Scientist: What surface of the target does this antibody Fv cover?

Colleague: A charge-rich helix of the bacterial CRISPR-associated endoribonuclease Cas2, along with neighbouring loops and a strand. All structures and binding effects here are predicted by computer rather than measured.

Scientist: The target's sequence is: MRHLICYDIEEDKVRARLVKLLEAYGVRIQYSVFEFNLSKARWTDLKLNLKEKGFLDGSISIVIYPLSAEAYELVERYGAASIWDEGDMVFD

The starting design is: VH: QVQLVQSGAEVKKPGASVKVSCKASGFTLIHHYMHWVRQAPGQRLEWMGWINPSSGKTIYDAKFQGRVTITRDTSASTAYMELSSLRSEDTAVYYCARVGYSSSELVVWGQGTLVTVSS VL: DIVMTQSPDSLAVSLGERATINCKSSQSLYNKQFNDSDLAWYQQKPGQPPKLLIYWATSRESGVPDRFSGSGSGTDFTLTISSLQAEDVAVYYCKQDYNGNTFGGGTKVEIK

This is the structural model for those sequences.
Amino acid sequence: MRHLICYDIEEDKVRARLVKLLEAYGVRIQYSVFEFNLSKARWTDLKLNLKEKGFLDGSISIVIYPLSAEAYELVERYGAASIWDEGDMVFD
Amino acid sequence: QVQLVQSGAEVKKPGASVKVSCKASGFTLIHHYMHWVRQAPGQRLEWMGWINPSSGKTIYDAKFQGRVTITRDTSASTAYMELSSLRSEDTAVYYCARVGYSSSELVVWGQGTLVTVSS
Amino acid sequence: DIVMTQSPDSLAVSLGERATINCKSSQSLYNKQFNDSDLAWYQQKPGQPPKLLIYWATSRESGVPDRFSGSGSGTDFTLTISSLQAEDVAVYYCKQDYNGNTFGGGTKVEIK
Repeated sequence: MRHLICYDIEEDKVRARLVKLLEAYGVRIQYSVFEFNLSKARWTDLKLNLKEKGFLDGSISIVIYPLSAEAYELVERYGAASIWDEGDMVFD
Repeated sequence: QVQLVQSGAEVKKPGASVKVSCKASGFTLIHHYMHWVRQAPGQRLEWMGWINPSSGKTIYDAKFQGRVTITRDTSASTAYMELSSLRSEDTAVYYCARVGYSSSELVVWGQGTLVTVSS
Repeated sequence: DIVMTQSPDSLAVSLGERATINCKSSQSLYNKQFNDSDLAWYQQKPGQPPKLLIYWATSRESGVPDRFSGSGSGTDFTLTISSLQAEDVAVYYCKQDYNGNTFGGGTKVEIK
């Protein structure tokens, strides 16, 4: 199953906690955007973790986009991005 | 690569001010809190404050409140720390340090700037 | 204000042996939302800036050898070096960020 999770979190402590949780399941493709390709069981586990940690209660700005297989095949990617440890995305 | 490069060592007289610069490269300044930490010779590290470079909001430790000013210039990818009314006990190495994106702790450190305050 | 107390002030350990460093806070650092503690460990060698080893009391920073481990919660914390290496000679600092930021006094680790 494919999803995007997008967030807008200014507080470093809150952002770091969310990022660490998301890194266990998916890949950061933009500064505040993660892409996921998970089994139903793993996705359910991620959603439960997000809820239990208070990320889904309206205290932060977080948006989850489900992607159908058809929508995902239509994804366009421009630029080559890489993320160094603690660095920003870099385009070639 | 990610790094922080600080301005050079300074010698000051009591009562003067010092402004230390911290230039960021390899990352976008506004996405990471920047901290300032000092260490007097042979002493523990002392946290001075942080800036959120996106908003410009600052928090200072009570010990430095009223004497420290932390600023940034996003177009120059540079943070600044200014300490006024210098005393001999302000002699220390001053560090800038950036929080990690996924740990909230100080991961990227500048090389340090020695500030010597002597009469 | 949160006071951070480290013990011992210095520690001499034979190569390959275990080193244990303690840190106590005057207030609980427990974060019940995330079930961890707002405590980090840093290593500092002469003439160098500190290097992050452990965050949230028990999480190892990327690139830190697995001989370094953090334990404890609330007010009592421990940094353990399971098999001391020559390059581990340094001063070690705990730091809280539960309210403000406060470093401990440091523990100097040397080869016996």

Numbering runs sequentially along each chain. H: and L: mark the binder's heavy and light chains, and unprefixed residues belong to the target. Each variant is compared with the incumbent, the best design so far. What does H:V99T+H:Y101L do in CDR-H3?

Colleague: Computed binding goes up, making this the incumbent. The tyrosine hydrogen-bonds to Y7 and Y31 and packs against R15, V19, R28 and Y31. The smaller leucine rests on R28, Y31 and E86, its backbone bonding to R28. H:T99 only grazes D12, where valine packs. Leucine may fit this surface more easily, but neither swap is isolated.

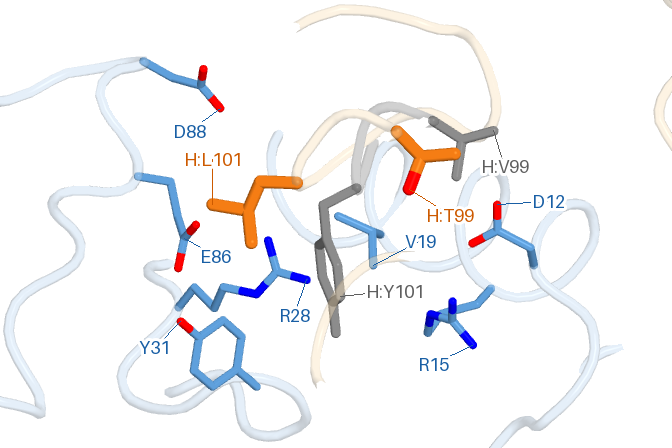
H:Y101L and H:V99T near D12, R28, Y31 and E86, with old side chains gray, new ones orange and target residues blue. Throughout, dashed lines are the polar contacts of just the one model drawn; the description keeps to bonds found in a majority of the models.

Scientist: What about H:Y33I+H:S102N+L:F34R?

Colleague: Computed binding goes down sharply, and no reliable pose emerges. In the incumbent, H:Y33 bonds to the E10 backbone and packs on D12, H:S102 bonds to E23, and L:F34 lies against R17 and F55. An arginine beside R17 could be repelled, though any of the swaps might be responsible.

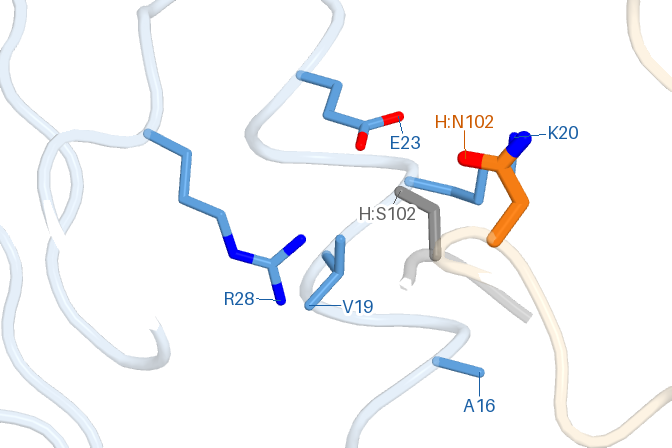
H:S102N laid onto the incumbent's pose, near V19, K20 and E23.

Scientist: And L:D97N, in CDR-L3?

Colleague: Computed binding holds level, so the incumbent stays. Both residues hydrogen-bond to K13 through their backbone, which probably explains why the charge is dispensable.

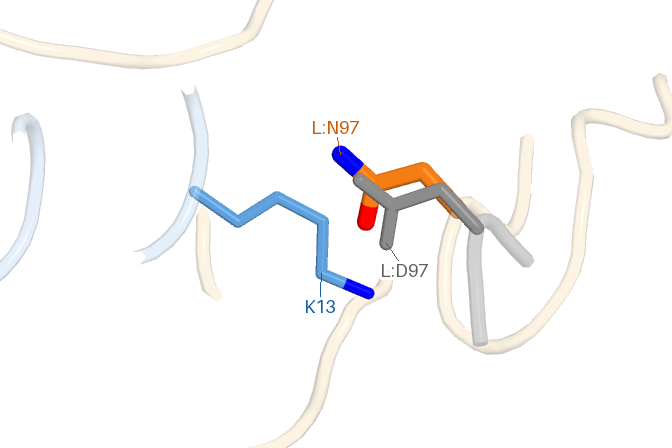
L:D97N beside K13.

Scientist: How does H:S102W+L:D36Q fare?

Colleague: It sends computed binding far down, leaving the pose uncertain. The swaps remove the serine that bonds to E23 and the CDR-L1 aspartate that forms a salt bridge with R17. Added bulk and lost charge are both plausible causes.

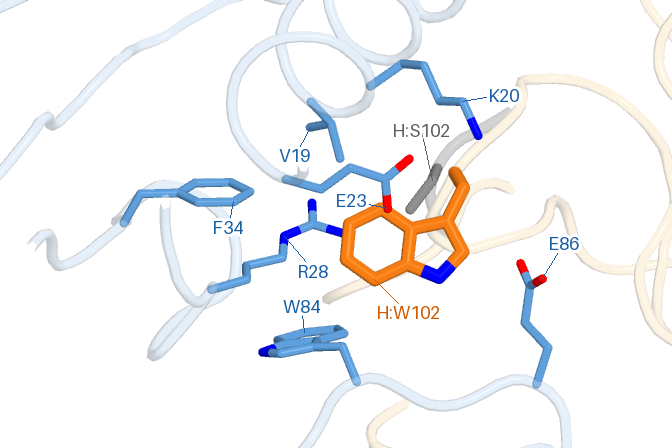
H:S102W near V19, K20, E23 and R28.

Scientist: What happens with H:S104R?

Colleague: Computed binding goes down steeply, with no dependable placement of the binder. This CDR-H3 serine nestles against D12 and K13. Arginine is probably too long for the space, and it brings positive charge near K13 and R17.

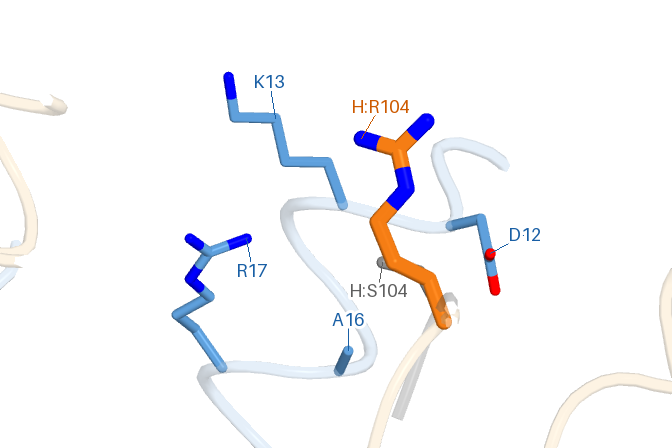
H:S104R near D12, K13, A16 and R17.

Scientist: Take H:G26D+H:T28N, in CDR-H1.

Colleague: Computed binding hardly moves, and neither swap is kept. In this pose, H:26 has no lasting target contact with either residue, and H:28 only brushes Y31 before and after.

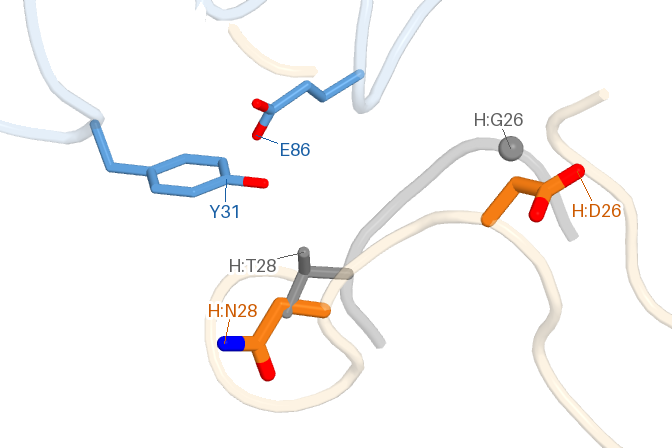
H:T28N and H:G26D near Y31 and E86.

Scientist: What does H:S103T do?

Colleague: Computed binding goes up, and the swap is carried forward. Threonine, like serine, merely skims A16. Elsewhere, H:S55 gains a hydrogen bond to E10, and L:Q33 a backbone bond to K53. The branched side chain may steady CDR-H3, but its own contacts don't explain the gain.

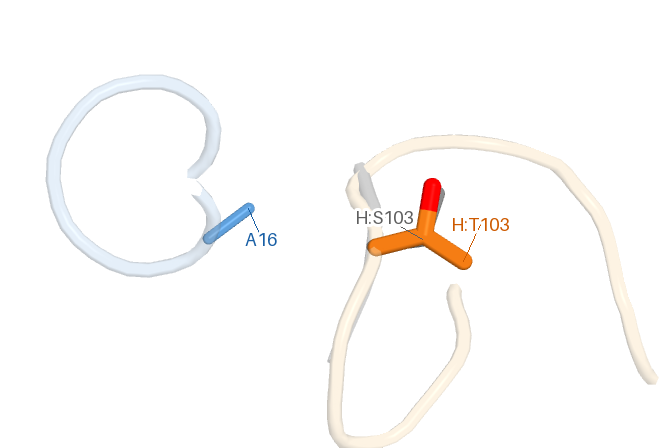
H:S103T beside A16.

Scientist: And H:S55G+L:N31L+L:F34A?

Colleague: Down goes computed binding, by a wide margin, and the pose becomes unreliable. Glycine cannot make H:S55's side-chain bond to E10, and alanine lacks the ring that L:F34 sets against R17, K53 and F55. L:N31 only grazes R17. Losing the ring is a likely cause, though unproven.

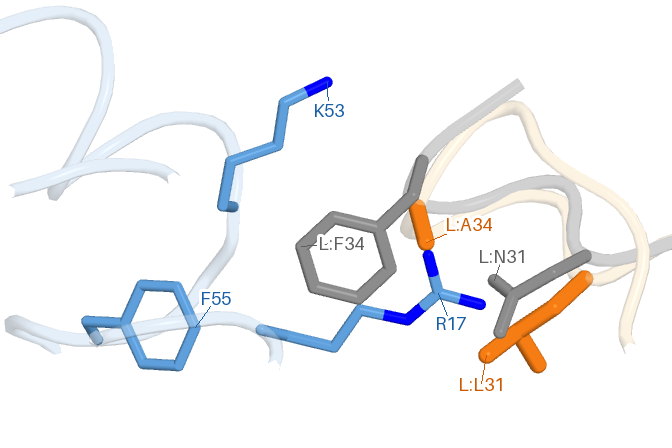
L:F34A and L:N31L laid onto the incumbent's pose, near R17, K53 and F55.

Scientist: What about H:S102W alone?

Colleague: Computed binding goes down. Tryptophan packs against V19, E23, R28 and the target's F34, but gives up serine's hydrogen bond to E23, and L:Q33 loses its backbone bond to K53. More packing apparently doesn't compensate. The drop is milder than with L:D36Q included, hinting that the R17 salt bridge matters, although the incumbent has changed since.

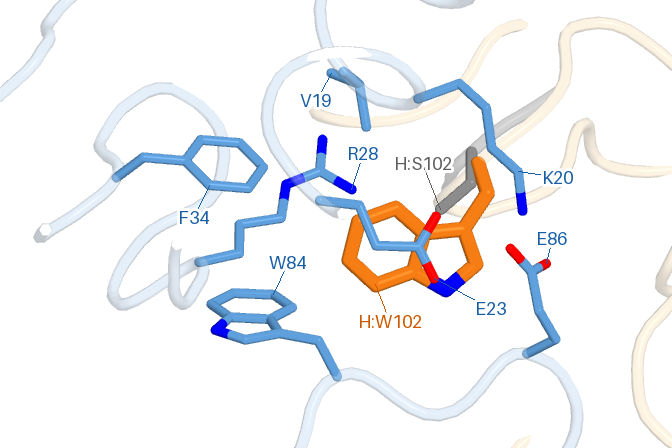
H:S102W near V19, E23, R28 and the target's F34.

Scientist: How does L:Q33R+L:D38E+L:N99K compare?

Colleague: Computed binding goes up, giving a new incumbent. In CDR-L1, arginine bonds to the backbones of both K53 and G54, where glutamine reaches only K53. The longer L:E38 keeps the salt bridges to K13 and R17 and adds packing on R17. L:99 has no steady contact either way. H:T28 now engages Y31, while H:N52 and H:S55 let go of E10. Extra reach may help, but the credit can't be divided.

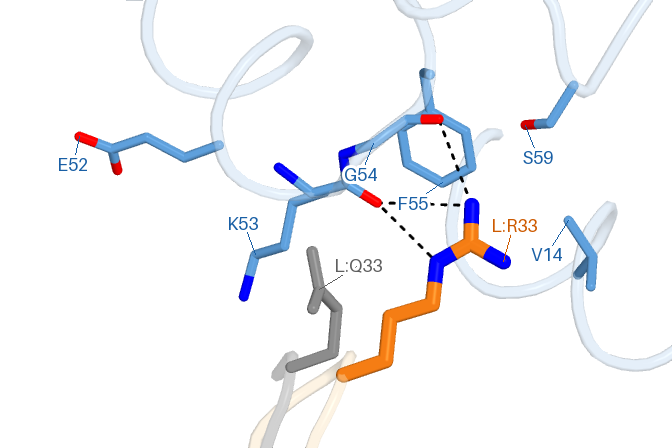
L:Q33R near K53, G54 and F55.

Scientist: And H:T99V+H:L101Y, restoring the starting residues?

Colleague: Computed binding goes down, so threonine and leucine stay. Tyrosine bonds to Y7, Y31 and S32 and packs on R15 and V19, but leucine's backbone bonds to R28 and E86 disappear. H:T28 and H:H32 stop packing on Y31, and H:S102 loses its E23 bond. H:99 only brushes D12 in both designs, so tyrosine disturbing its neighbours is a reasonable guess.

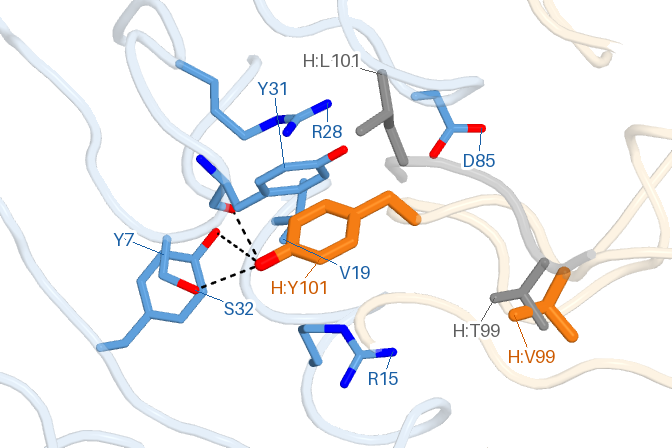
H:L101Y and H:T99V near Y7, R15, V19, R28 and Y31.

Scientist: What does H:I30T do in CDR-H1?

Colleague: It leaves computed binding about the same and isn't kept. Neither residue holds on to the target, although H:N52 regains its bond to E10.

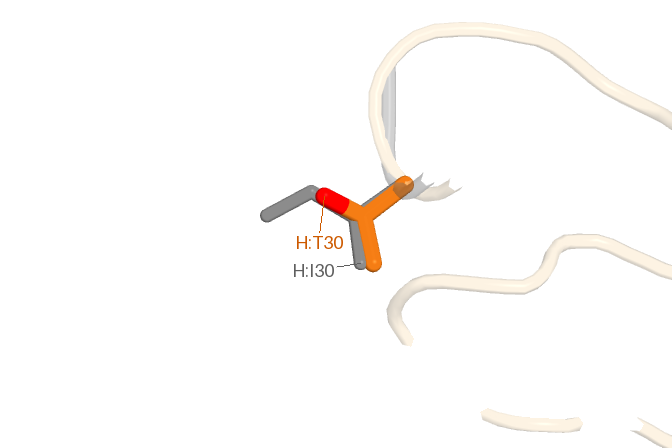
H:I30T, with no target residue close enough to draw.

Scientist: And H:L29F, next door?

Colleague: Computed binding is essentially unchanged, so leucine remains. Neither side chain engages the target. H:T28 loses its hold on Y31, which suggests that contact contributes little.

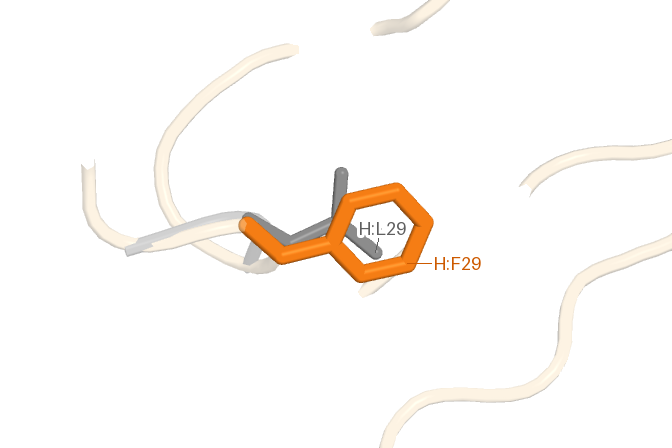
H:L29F, with no target residue in drawing range.

Scientist: What about L:Y30L, in CDR-L1?

Colleague: There is no real shift in computed binding, and the incumbent stands. Neither tyrosine nor leucine makes steady contact, so this ring seems optional.

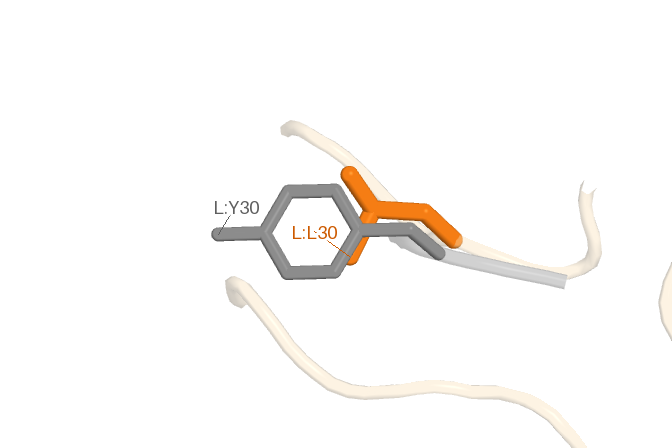
L:Y30L, with no target residue near enough to show.

Scientist: How does H:R98Q+L:D97S come out?

Colleague: Computed binding goes down. Glutamine loses the salt bridge from H:R98, at the base of CDR-H3, to E86, and H:T28 leaves Y31. L:S97 keeps the backbone bond to K13. Since asparagine is tolerated at L:97, losing the arginine is the likelier cause.

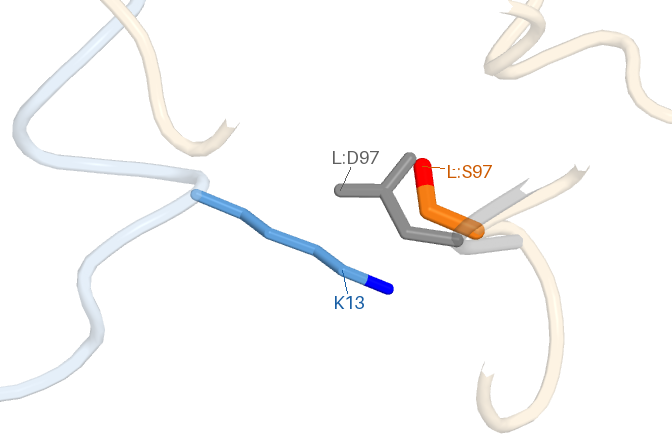
L:D97S beside K13.

Scientist: And H:S54D, in CDR-H2?

Colleague: Computed binding stays flat, and the swap is set aside. Neither residue has a lasting contact, so the added charge seems to find no partner.

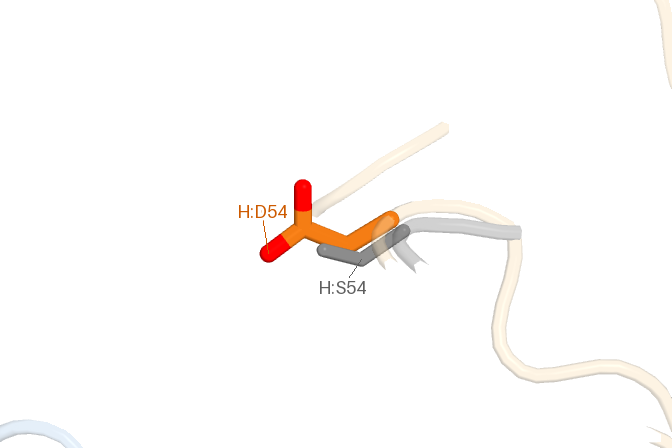
H:S54D, with no target residue close enough to draw.

Scientist: What does H:V107D do?

Colleague: Computed binding goes up, and this variant becomes the incumbent. Valine grazes E86, whereas aspartate makes no steady contact. H:T99 gains a hydrogen bond to D12 and H:S102 packs on V19, while H:T28 and H:H32 come off Y31. The benefit looks indirect, perhaps a resettling of CDR-H3.

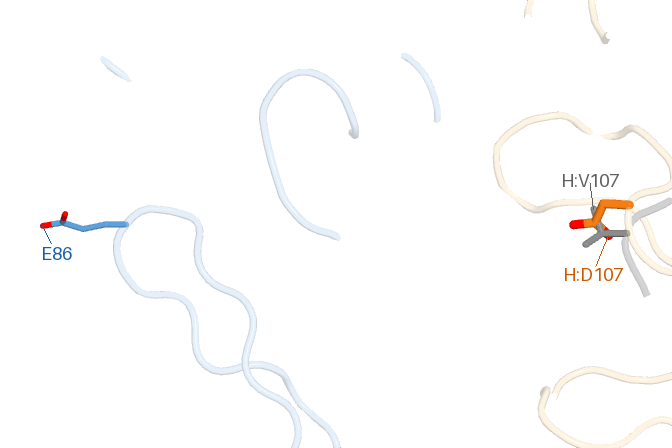
H:V107D near E86.

Scientist: Which design is best overall?

Colleague: That one, carrying H:V99T+H:Y101L+H:S103T+H:V107D+L:Q33R+L:D38E+L:N99K. Its computed binding is far above the start's, and its interface is confidently modelled.

Its sequence is: VH: QVQLVQSGAEVKKPGASVKVSCKASGFTLIHHYMHWVRQAPGQRLEWMGWINPSSGKTIYDAKFQGRVTITRDTSASTAYMELSSLRSEDTAVYYCARTGLSTSELDVWGQGTLVTVSS VL: DIVMTQSPDSLAVSLGERATINCKSSQSLYNKRFNDSELAWYQQKPGQPPKLLIYWATSRESGVPDRFSGSGSGTDFTLTISSLQAEDVAVYYCKQDYKGNTFGGGTKVEIK

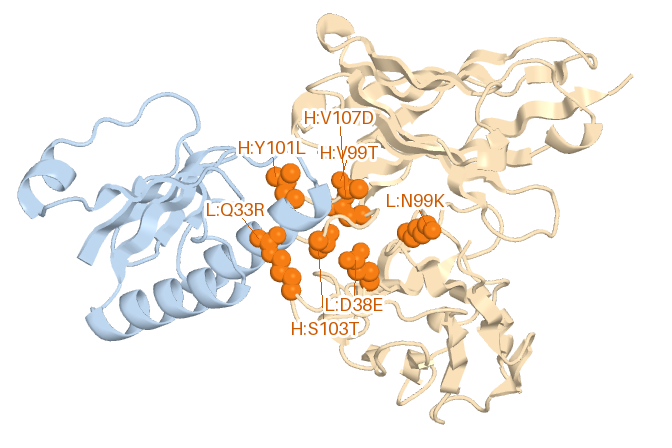
The final complex, with the target pale blue, the binder pale orange and side chains that differ from the start as orange spheres.

Scientist: So what does this target want from a binder?

Colleague: The predictions favor acids and aromatic rings around its helix. L:D36 and L:E38 pair with R17, and L:E38 also with K13. L:F34 covers V14, R17, K53 and F55, L:W56 lies on A16, R17 and K20, and L:Y55 bonds to K20, though those last two rings are never varied. L:R33 reaches the K53 and G54 backbones, while L:97 holds K13 by its backbone.

On the heavy chain, H:H31 meets Y31, and H:Y33 meets E10 and D12. CDR-H3 does best with compact side chains: H:T99 bonding to D12, H:L101 on R28 and Y31, serines at H:102 and H:104 against the helix, and H:T103 and H:D107 apparently helping indirectly.

The predictions argue against tryptophan at H:102 and arginine at H:104. Less certainly, because those swaps come in groups, they disfavor tyrosine at H:101 and the loss of L:F34, L:D36 or H:R98.